Design review of a nanobody against Haemophilus influenzae DsbD

The target is the thioredoxin domain of the thiol:disulfide interchange protein DsbD from Haemophilus influenzae.

Target sequence: TTTQSAVENMPVSQVKFKQIKNTEELDRTLAENPHSIAMLDLYADWCVACKEFEKLTFSDPQVQQQFQNILLLQVNMTKNSPENKALMERFNVMGLPTILFFDQQNNEIQGSRVTGFMDADAFSNWLKALH

Starting nanobody, numbered sequentially rather than by an antibody scheme: QVQLQESGGGLVQAGGSLRLSCAASGRTSSIEYMGWFRQAPGKEREFVATVNVRTGFPVYADFVKGRFTLSRDNAKNMVYLQMNSLKPEDTAVYYCGAETSDYSGGPNDQFTYWGQGTQVTVSS

The two are predicted to dock like this:
């Protein structure tokens, strides 16, 4: 079928991030997480390190393999909206890129926050250590 | 500790070209990122083009659509913005920015160091 053929012909799959707009959507989405871990990537269009993460780290096959078992969420912080401000205040985010990790109880996993760029090898090892 | 000076602005007709220059001085070896932002009257400053000065990895705003090209001369601590196919909506004060940390601040304060700006005016 169409679904079968699409899966067979894809390279190492580029797992899609769900775009989150506010704290209520975040909480709802985390509550419905089918995986043991959720990842929230805060990024902006002007943020070079954020784009380096996307191009050089997230796209790497080892990272993509790890992503298969993680709920992947993103917030676009390009504009300083009230919703974005509330998210930054809730988690005390100081700058971008910032990546937060949550357990099944929707608590941020202690010591897991990533600030600043990580290359694919380092990030893959980081993801492995979360378990 | 980093000073930035823009030059190259001016008045140009639609469809024309300008090349902006930004000279960095001071503790330039600590610079991680440099780039260009612009601000039109009554609008918020918006991102145009930025680069990782160590790797050369560039990021462009969507509205650029290949019309602008960012380049560097690291020996001279210079960053350039070649602006082609200019449109009246490109009219703005263009600012050079630089950042010394390995990540940027929040949405309101993208870079730490700023130049004074150079006016670009595109007439129809």
């Amino acid at each position: 079928t169409t679904t079968q053929s699409a899966v067979e012909n894809m390279p190492v799959s580029q797992v899609k991030f769900k775009q989150i707009k506010n704290t209520e959507e975040l909480d709802r989405t985390l509550a419905e997480n089918p995986h043991s871990i959720a990842m929230l990537d805060l990024y902006a269009d002007w943020c070079v390190a954020c784009k380096e993460f996307e191009k050089l780290t997230f796209s790497d096959p080892q990272v993509q393999q790890q992503f298969q078992n993680i709920l992947l969420l993103q917030v676009n912080m390009t504009k300083n909206s009230p919703e974005n401000k509330a998210l930054m205040e809730r988690f005390n985010v100081m700058g971008l890129p910032t990546i937060l990790f949550f357990d099944q109880q929707n608590n941020e996993i202690q010591g897991s926050r990533v600030t600043g760029f990580m290359d694919a090898d380092a990030f893959s090892n980081w993801l492995k250590a979360l378990h | 500790q980093v000073q930035l000076q823009e030059s190259g602005g001016g008045l140009v007709q639609a469809g024309g070209s300008l090349r902006l220059s930004c000279a960095a001085s001071g503790r330039t070896s600590s610079i991680e990122y440099m780039g260009w932002f612009r601000q039109a009257p009554g609008k918020e400053r918006e991102f145009v083009a930025t680069v990782n000065v160590r790797t050369g990895f560039p990021v462009y705003a969507d509205f650029v659509k290949g019309r602008f090209t960012l380049s560097r001369d690291n020996a001279k601590n210079m960053v350039y913005l070649q602006m082609n196919s200019l449109k009246p909506e490109d009219t703005a004060v263009y600012y050079c920015g630089a950042e010394t940390s390995d990540y940027s601040g929040g949405p309101n304060d993208q870079f730490t160091y700023w130049g004074q700006g150079t006016q670009v005016t595109v007439s129809s």

Every structure and binding outcome here is computed rather than measured.

1. The first variant combines T50Y and V51M in CDR2, where Thr50 grazes the target's Trp46 and Val48, and Val51 only brushes Val48. The pair weakens predicted affinity, so the starting design stays. The variant cannot be placed reliably on the target. Larger side chains may crowd this spot, but neither mutation is tested alone.

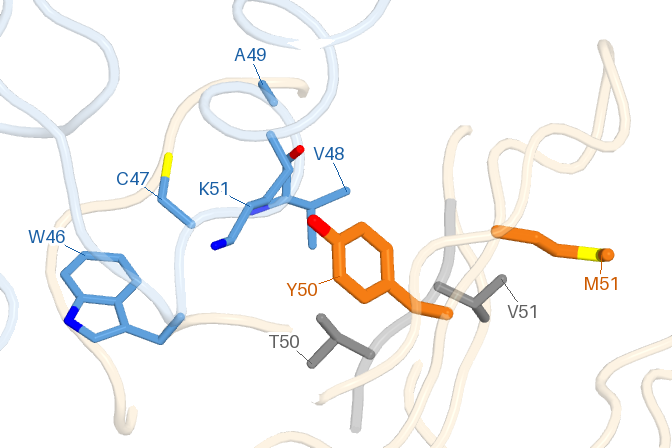
T50Y and V51M near target Trp46 and Val48, with old side chains in gray, new ones in orange and target residues in blue. Throughout, dashed lines are the polar contacts of just the one model drawn; the description keeps to bonds found in a majority of the models.

2. F57K replaces a CDR2 phenylalanine that lies against the target's helical residues Lys51, Glu52 and Lys55. This variant is predicted to be a far weaker binder than the starting design and is dropped. No dependable binding mode emerges, probably because a ring suited to the hydrocarbon stems of the target's lysines gives way to a charge that repels them.

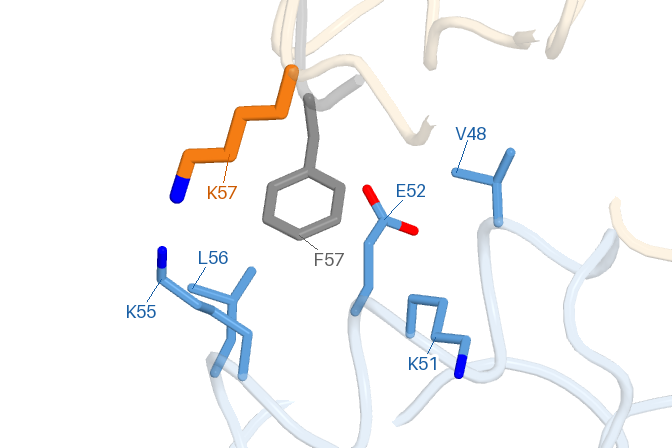
F57K, laid onto the earlier design's pose, beside target Lys51, Glu52 and Lys55.

3. N108L changes a CDR3 asparagine that hydrogen-bonds to target Asn80. The variant's modelled binding underperforms the starting design, so Asn108 stays. Leucine still rests against Asn80, but its side chain cannot hydrogen-bond, which is the likely cost. The binder's Phe57 also trades contact with target Lys51 for Leu56, and its Thr50 gains contact with target Val48.

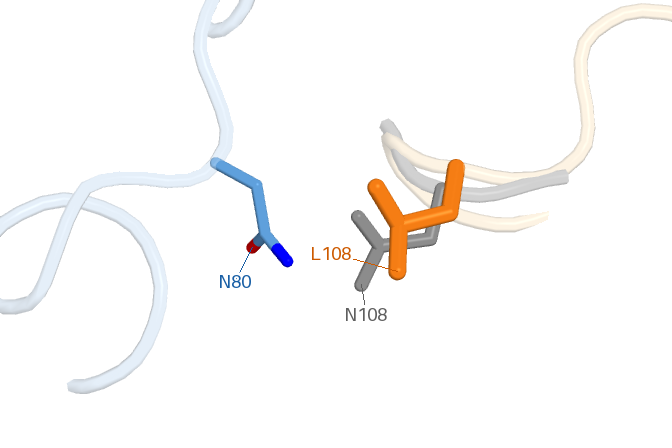
N108L beside target Asn80.

4. S104Q and D109G come together in CDR3. Ser104 touches target Trp46 and shares a backbone hydrogen bond with target Leu96, while Asp109 has no lasting contact. With both swapped in, the nanobody ends up a stronger predicted binder, and both carry forward. Gln104 keeps the serine's contacts and adds hydrogen bonds to the backbone of target Trp46 and Val48, while Gly109 just skims Trp46. The binder's Thr50 gains contact with target Val48, and its Phe47, Tyr103 and Gln110 lose target Asp45, Leu96 and Trp46, respectively. Glutamine's reach plausibly helps, though its effect cannot be separated from that of D109G.

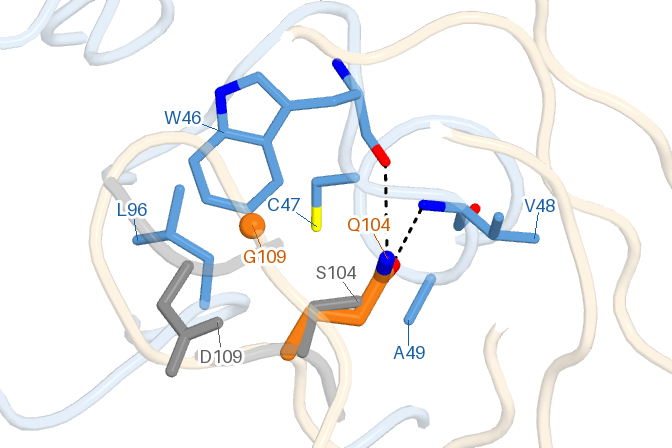
S104Q and D109G with target Trp46, Val48 and Leu96.

5. V59I lengthens a CDR2 valine that sits against target Val48 and Lys51. It leaves predicted affinity about as it is, and Val59 is retained. Isoleucine also reaches target Trp46 and Cys47, and the binder's Phe47 regains target Asp45, but these added contacts bring no evident benefit.

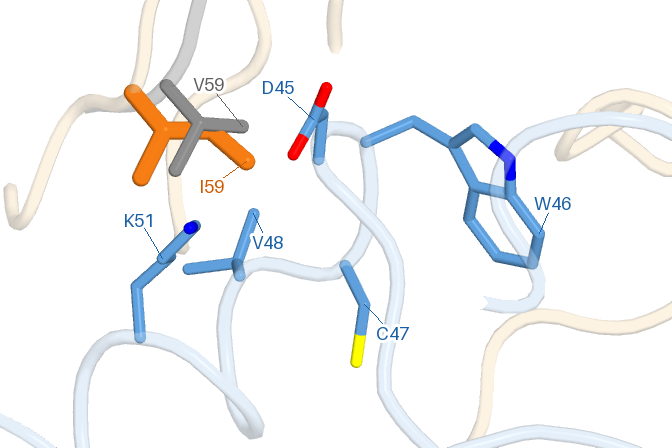
V59I among target Trp46, Cys47, Val48 and Lys51.

6. G106L adds a side chain to a CDR3 glycine that only brushes target Met94. This variant is predicted to be a far stronger binder than the best design so far, and takes its place. Leu106 nestles among target Trp46, Met77, Met88, Val93, Met94, Gly95 and Leu96, and its backbone hydrogen-bonds to that of Met94. The gain most likely comes from filling a hydrophobic pocket that glycine leaves empty.

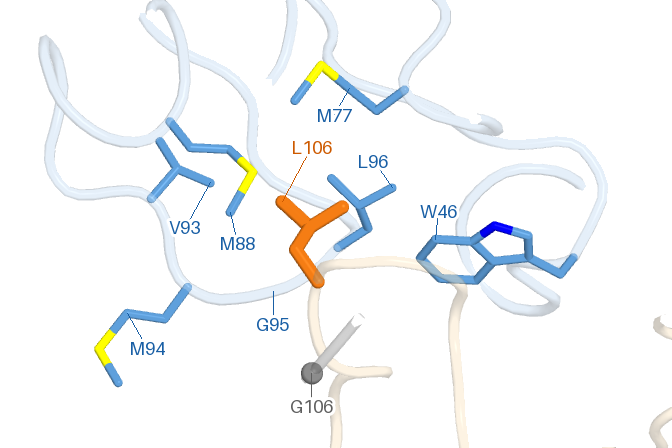
G106L with target Trp46, Met77, Met88 and Met94.

7. F57H and Q104N alter CDR2 and CDR3. Phe57 now lies along target Val48, Lys51, Glu52 and Lys55, while Gln104 bonds to the target backbone at Trp46, Val48 and Leu96. The variant's computed binding falls far short of the best design so far, and it is discarded. Its placement on the target is uncertain. Histidine is more polar than phenylalanine and asparagine is shorter than glutamine, so either or both could be responsible.

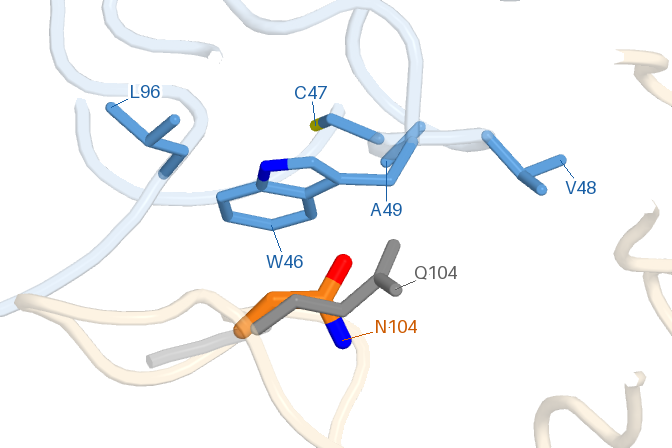
Q104N near target Trp46, Val48 and Leu96.

8. F111P replaces a CDR3 phenylalanine with no consistent target contact. Swap it in and the nanobody ends up a stronger predicted binder, so the proline is kept. Pro111 has no consistent partner on the target either, and contacts do not explain the gain. Proline may restrict the loop to a useful shape.

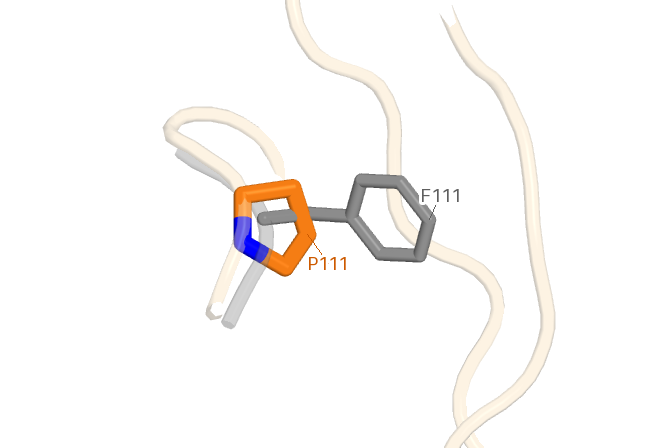
F111P, with no target residue close enough to be drawn.

9. V59E changes the CDR2 valine, which now touches target Trp46, Val48 and Lys51. It sharply weakens predicted affinity and is not kept. No trustworthy complex is obtained. Since isoleucine is tolerated here, the likely problem is burying a charge against nonpolar surface, even with the target's Lys51 nearby.

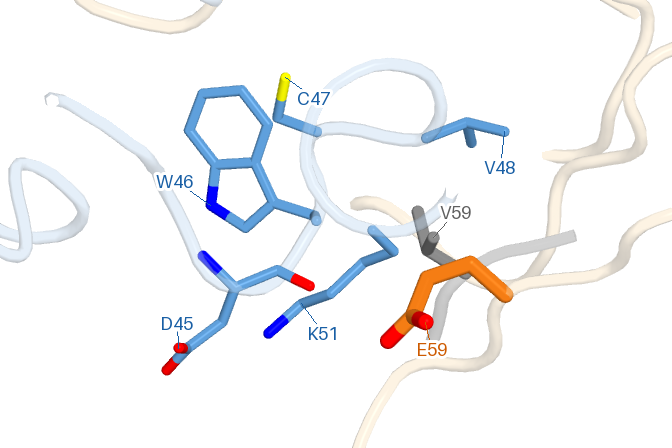
V59E near target Asp45, Trp46, Val48 and Lys51.

10. L106N replaces the binder's leucine in the pocket around target Trp46, Met77, Met88 and Met94 through Leu96. This variant is expected to be a weaker binder than the best design so far, so Leu106 stays. Asparagine keeps the backbone bond to Met94, but its packing shrinks to Met88 and Met94. A polar amide seems a poor match for this greasy lining.

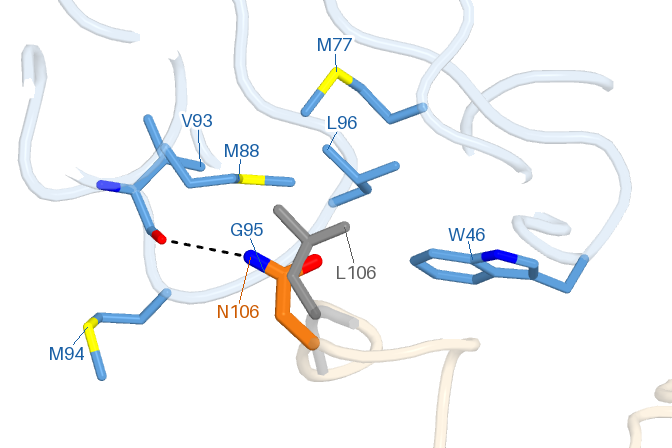
L106N with target Trp46, Met77, Met88 and Met94.

11. Y103D and L106Q both fall in CDR3, where Tyr103 rests on target Gly95 and Leu106 occupies the methionine-lined pocket. The variant's modelled binding greatly underperforms the best design so far, and neither mutation is kept. The prediction settles on no clear binding mode. Losing nonpolar surface at both positions is a plausible cause, though each mutation's share is unknown.

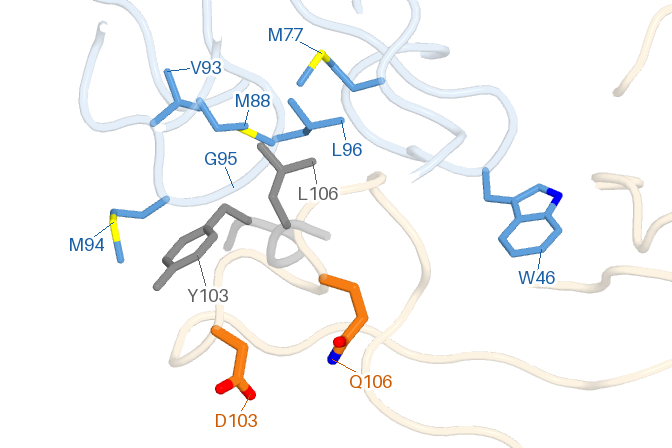
Y103D and L106Q with target Trp46, Met88, Met94 and Gly95.

12. Y103L changes only the binder's tyrosine against target Gly95. With it, the nanobody ends up a stronger predicted binder, and the mutation carries forward. Leu103 keeps that contact and adds target Leu96 and Thr115. A compact, branched side chain may fit these loops more closely than a large ring.

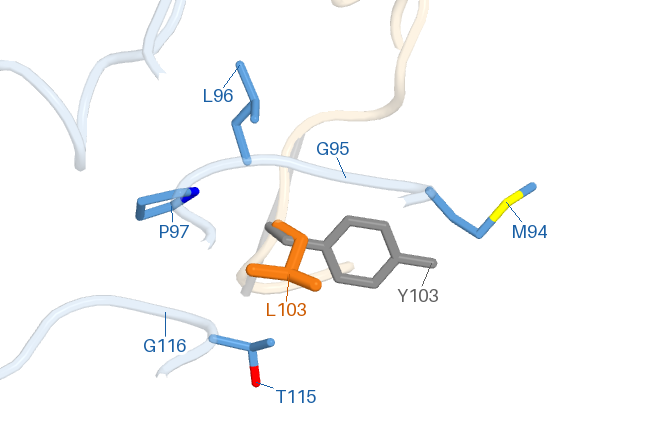
Y103L beside target Gly95, Leu96 and Thr115.

13. G105A and P107K flank the binder's Leu106. Gly105 lightly touches target Trp46, Met94 and Gly95, and Pro107 leans on target Asn80. The pair greatly weakens predicted affinity and is dropped. Ala105 only grazes Trp46, and Lys107 finds no stable partner. The binder's Leu103 gains target Pro97, but Leu106 loses its backbone bond to target Met94. The glycine, the proline or both probably shape the turn that presents Leu106.

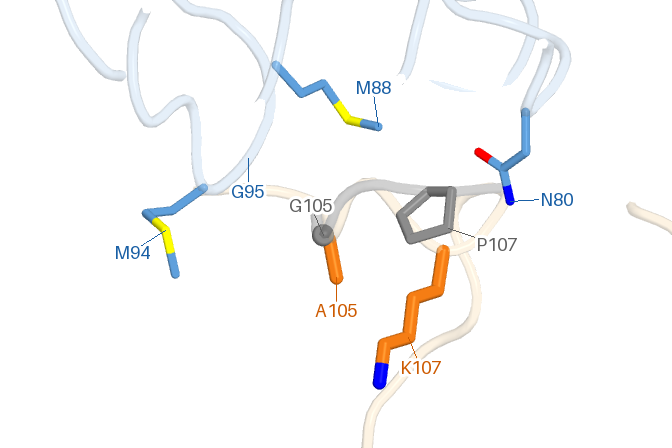
G105A and P107K with target Asn80, Met94 and Gly95.

14. L106G removes the binder side chain lodged among target Trp46, Met77, Met88 and Val93 through Leu96. This variant is predicted to be a far weaker binder than the best design so far, and leucine is retained. Glycine makes only a glancing contact with Trp46 and lacks the bond to Met94. The mutations adopted since G106L apparently cannot compensate for an empty pocket.

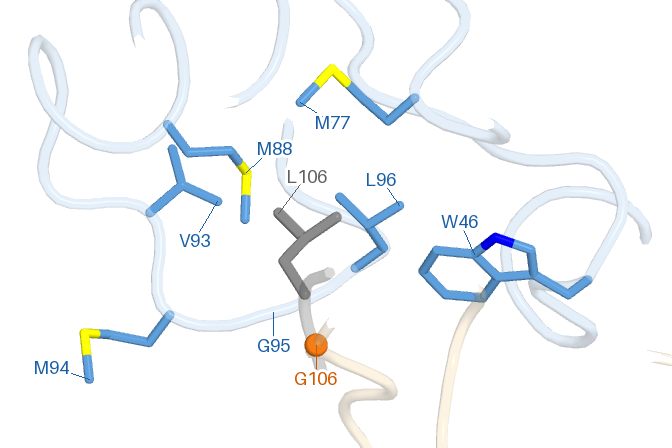
L106G with target Trp46, Met77, Met88 and Leu96.

15. Q104H replaces the binder's glutamine that lies against target Trp46 and bonds to the target backbone at Trp46, Val48 and Leu96. The variant's computed binding trails the best design so far, so Gln104 stays. Histidine touches target Trp46, Cys47 and Val48 and keeps the bonds to Val48 and Leu96, but loses the one to Trp46. The binder's Phe57 and Val59 also lose target Val48 and Trp46, respectively. A rigid ring probably cannot match the geometry of glutamine's flexible amide.

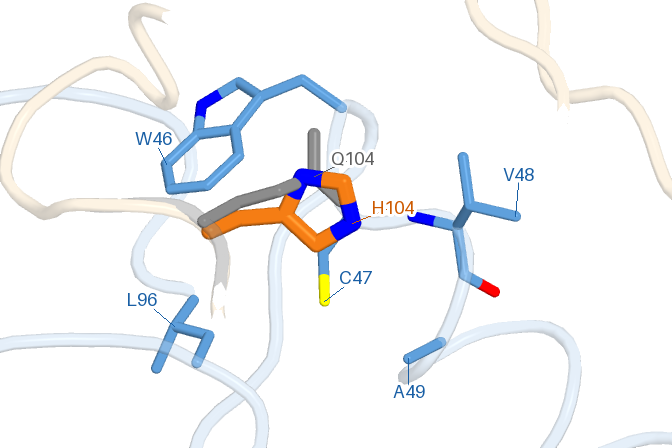
Q104H with target Trp46, Cys47, Val48 and Leu96.

The best design overall is variant 12, which carries Y103L, S104Q, G106L, D109G and F111P, all in CDR3. It is predicted to bind far better than the start, and its interface is modelled with confidence.

Final sequence: QVQLQESGGGLVQAGGSLRLSCAASGRTSSIEYMGWFRQAPGKEREFVATVNVRTGFPVYADFVKGRFTLSRDNAKNMVYLQMNSLKPEDTAVYYCGAETSDLQGLPNGQPTYWGQGTQVTVSS

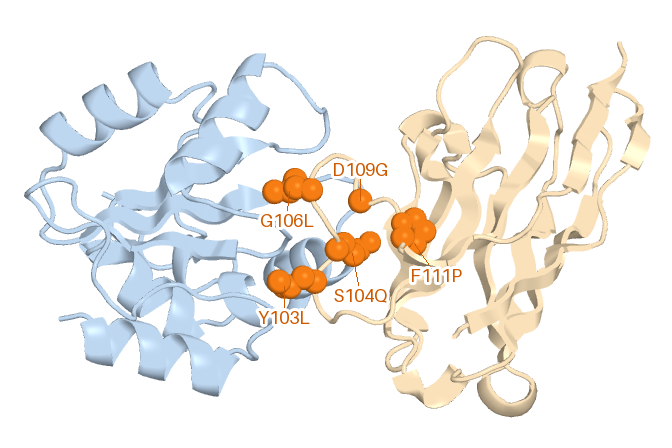
The whole final complex, with the target in pale blue, the binder in pale orange and side chains that differ from the start as orange spheres.

The predictions favor, above all, leucine at binder position 106, filling the pocket around target Trp46, Met77, Met88 and Met94. They also favor leucine at 103, against the target's loops, and glutamine at 104, reaching the target backbone. The binder's Gly105 and Pro107 are best kept together, and its Pro111 helps without steady contact. Gly109 is never tested alone.

In CDR2, the predictions favor phenylalanine at 57 along the target's helix, and valine or isoleucine at 59. In the final model, the binder's Asn52 and Thr55 hydrogen-bond to target Glu52, its Tyr33 and Thr50 cover target Val48, and its Phe47 meets target Trp46. Binder Asp62 sits near the like-charged target Asp45, an untested possible liability.

The predictions disfavor lysine at binder position 57, glutamate at 59, histidine at 104, glycine or a polar amide at 106, leucine at 108, and the bulkier pairing of T50Y with V51M.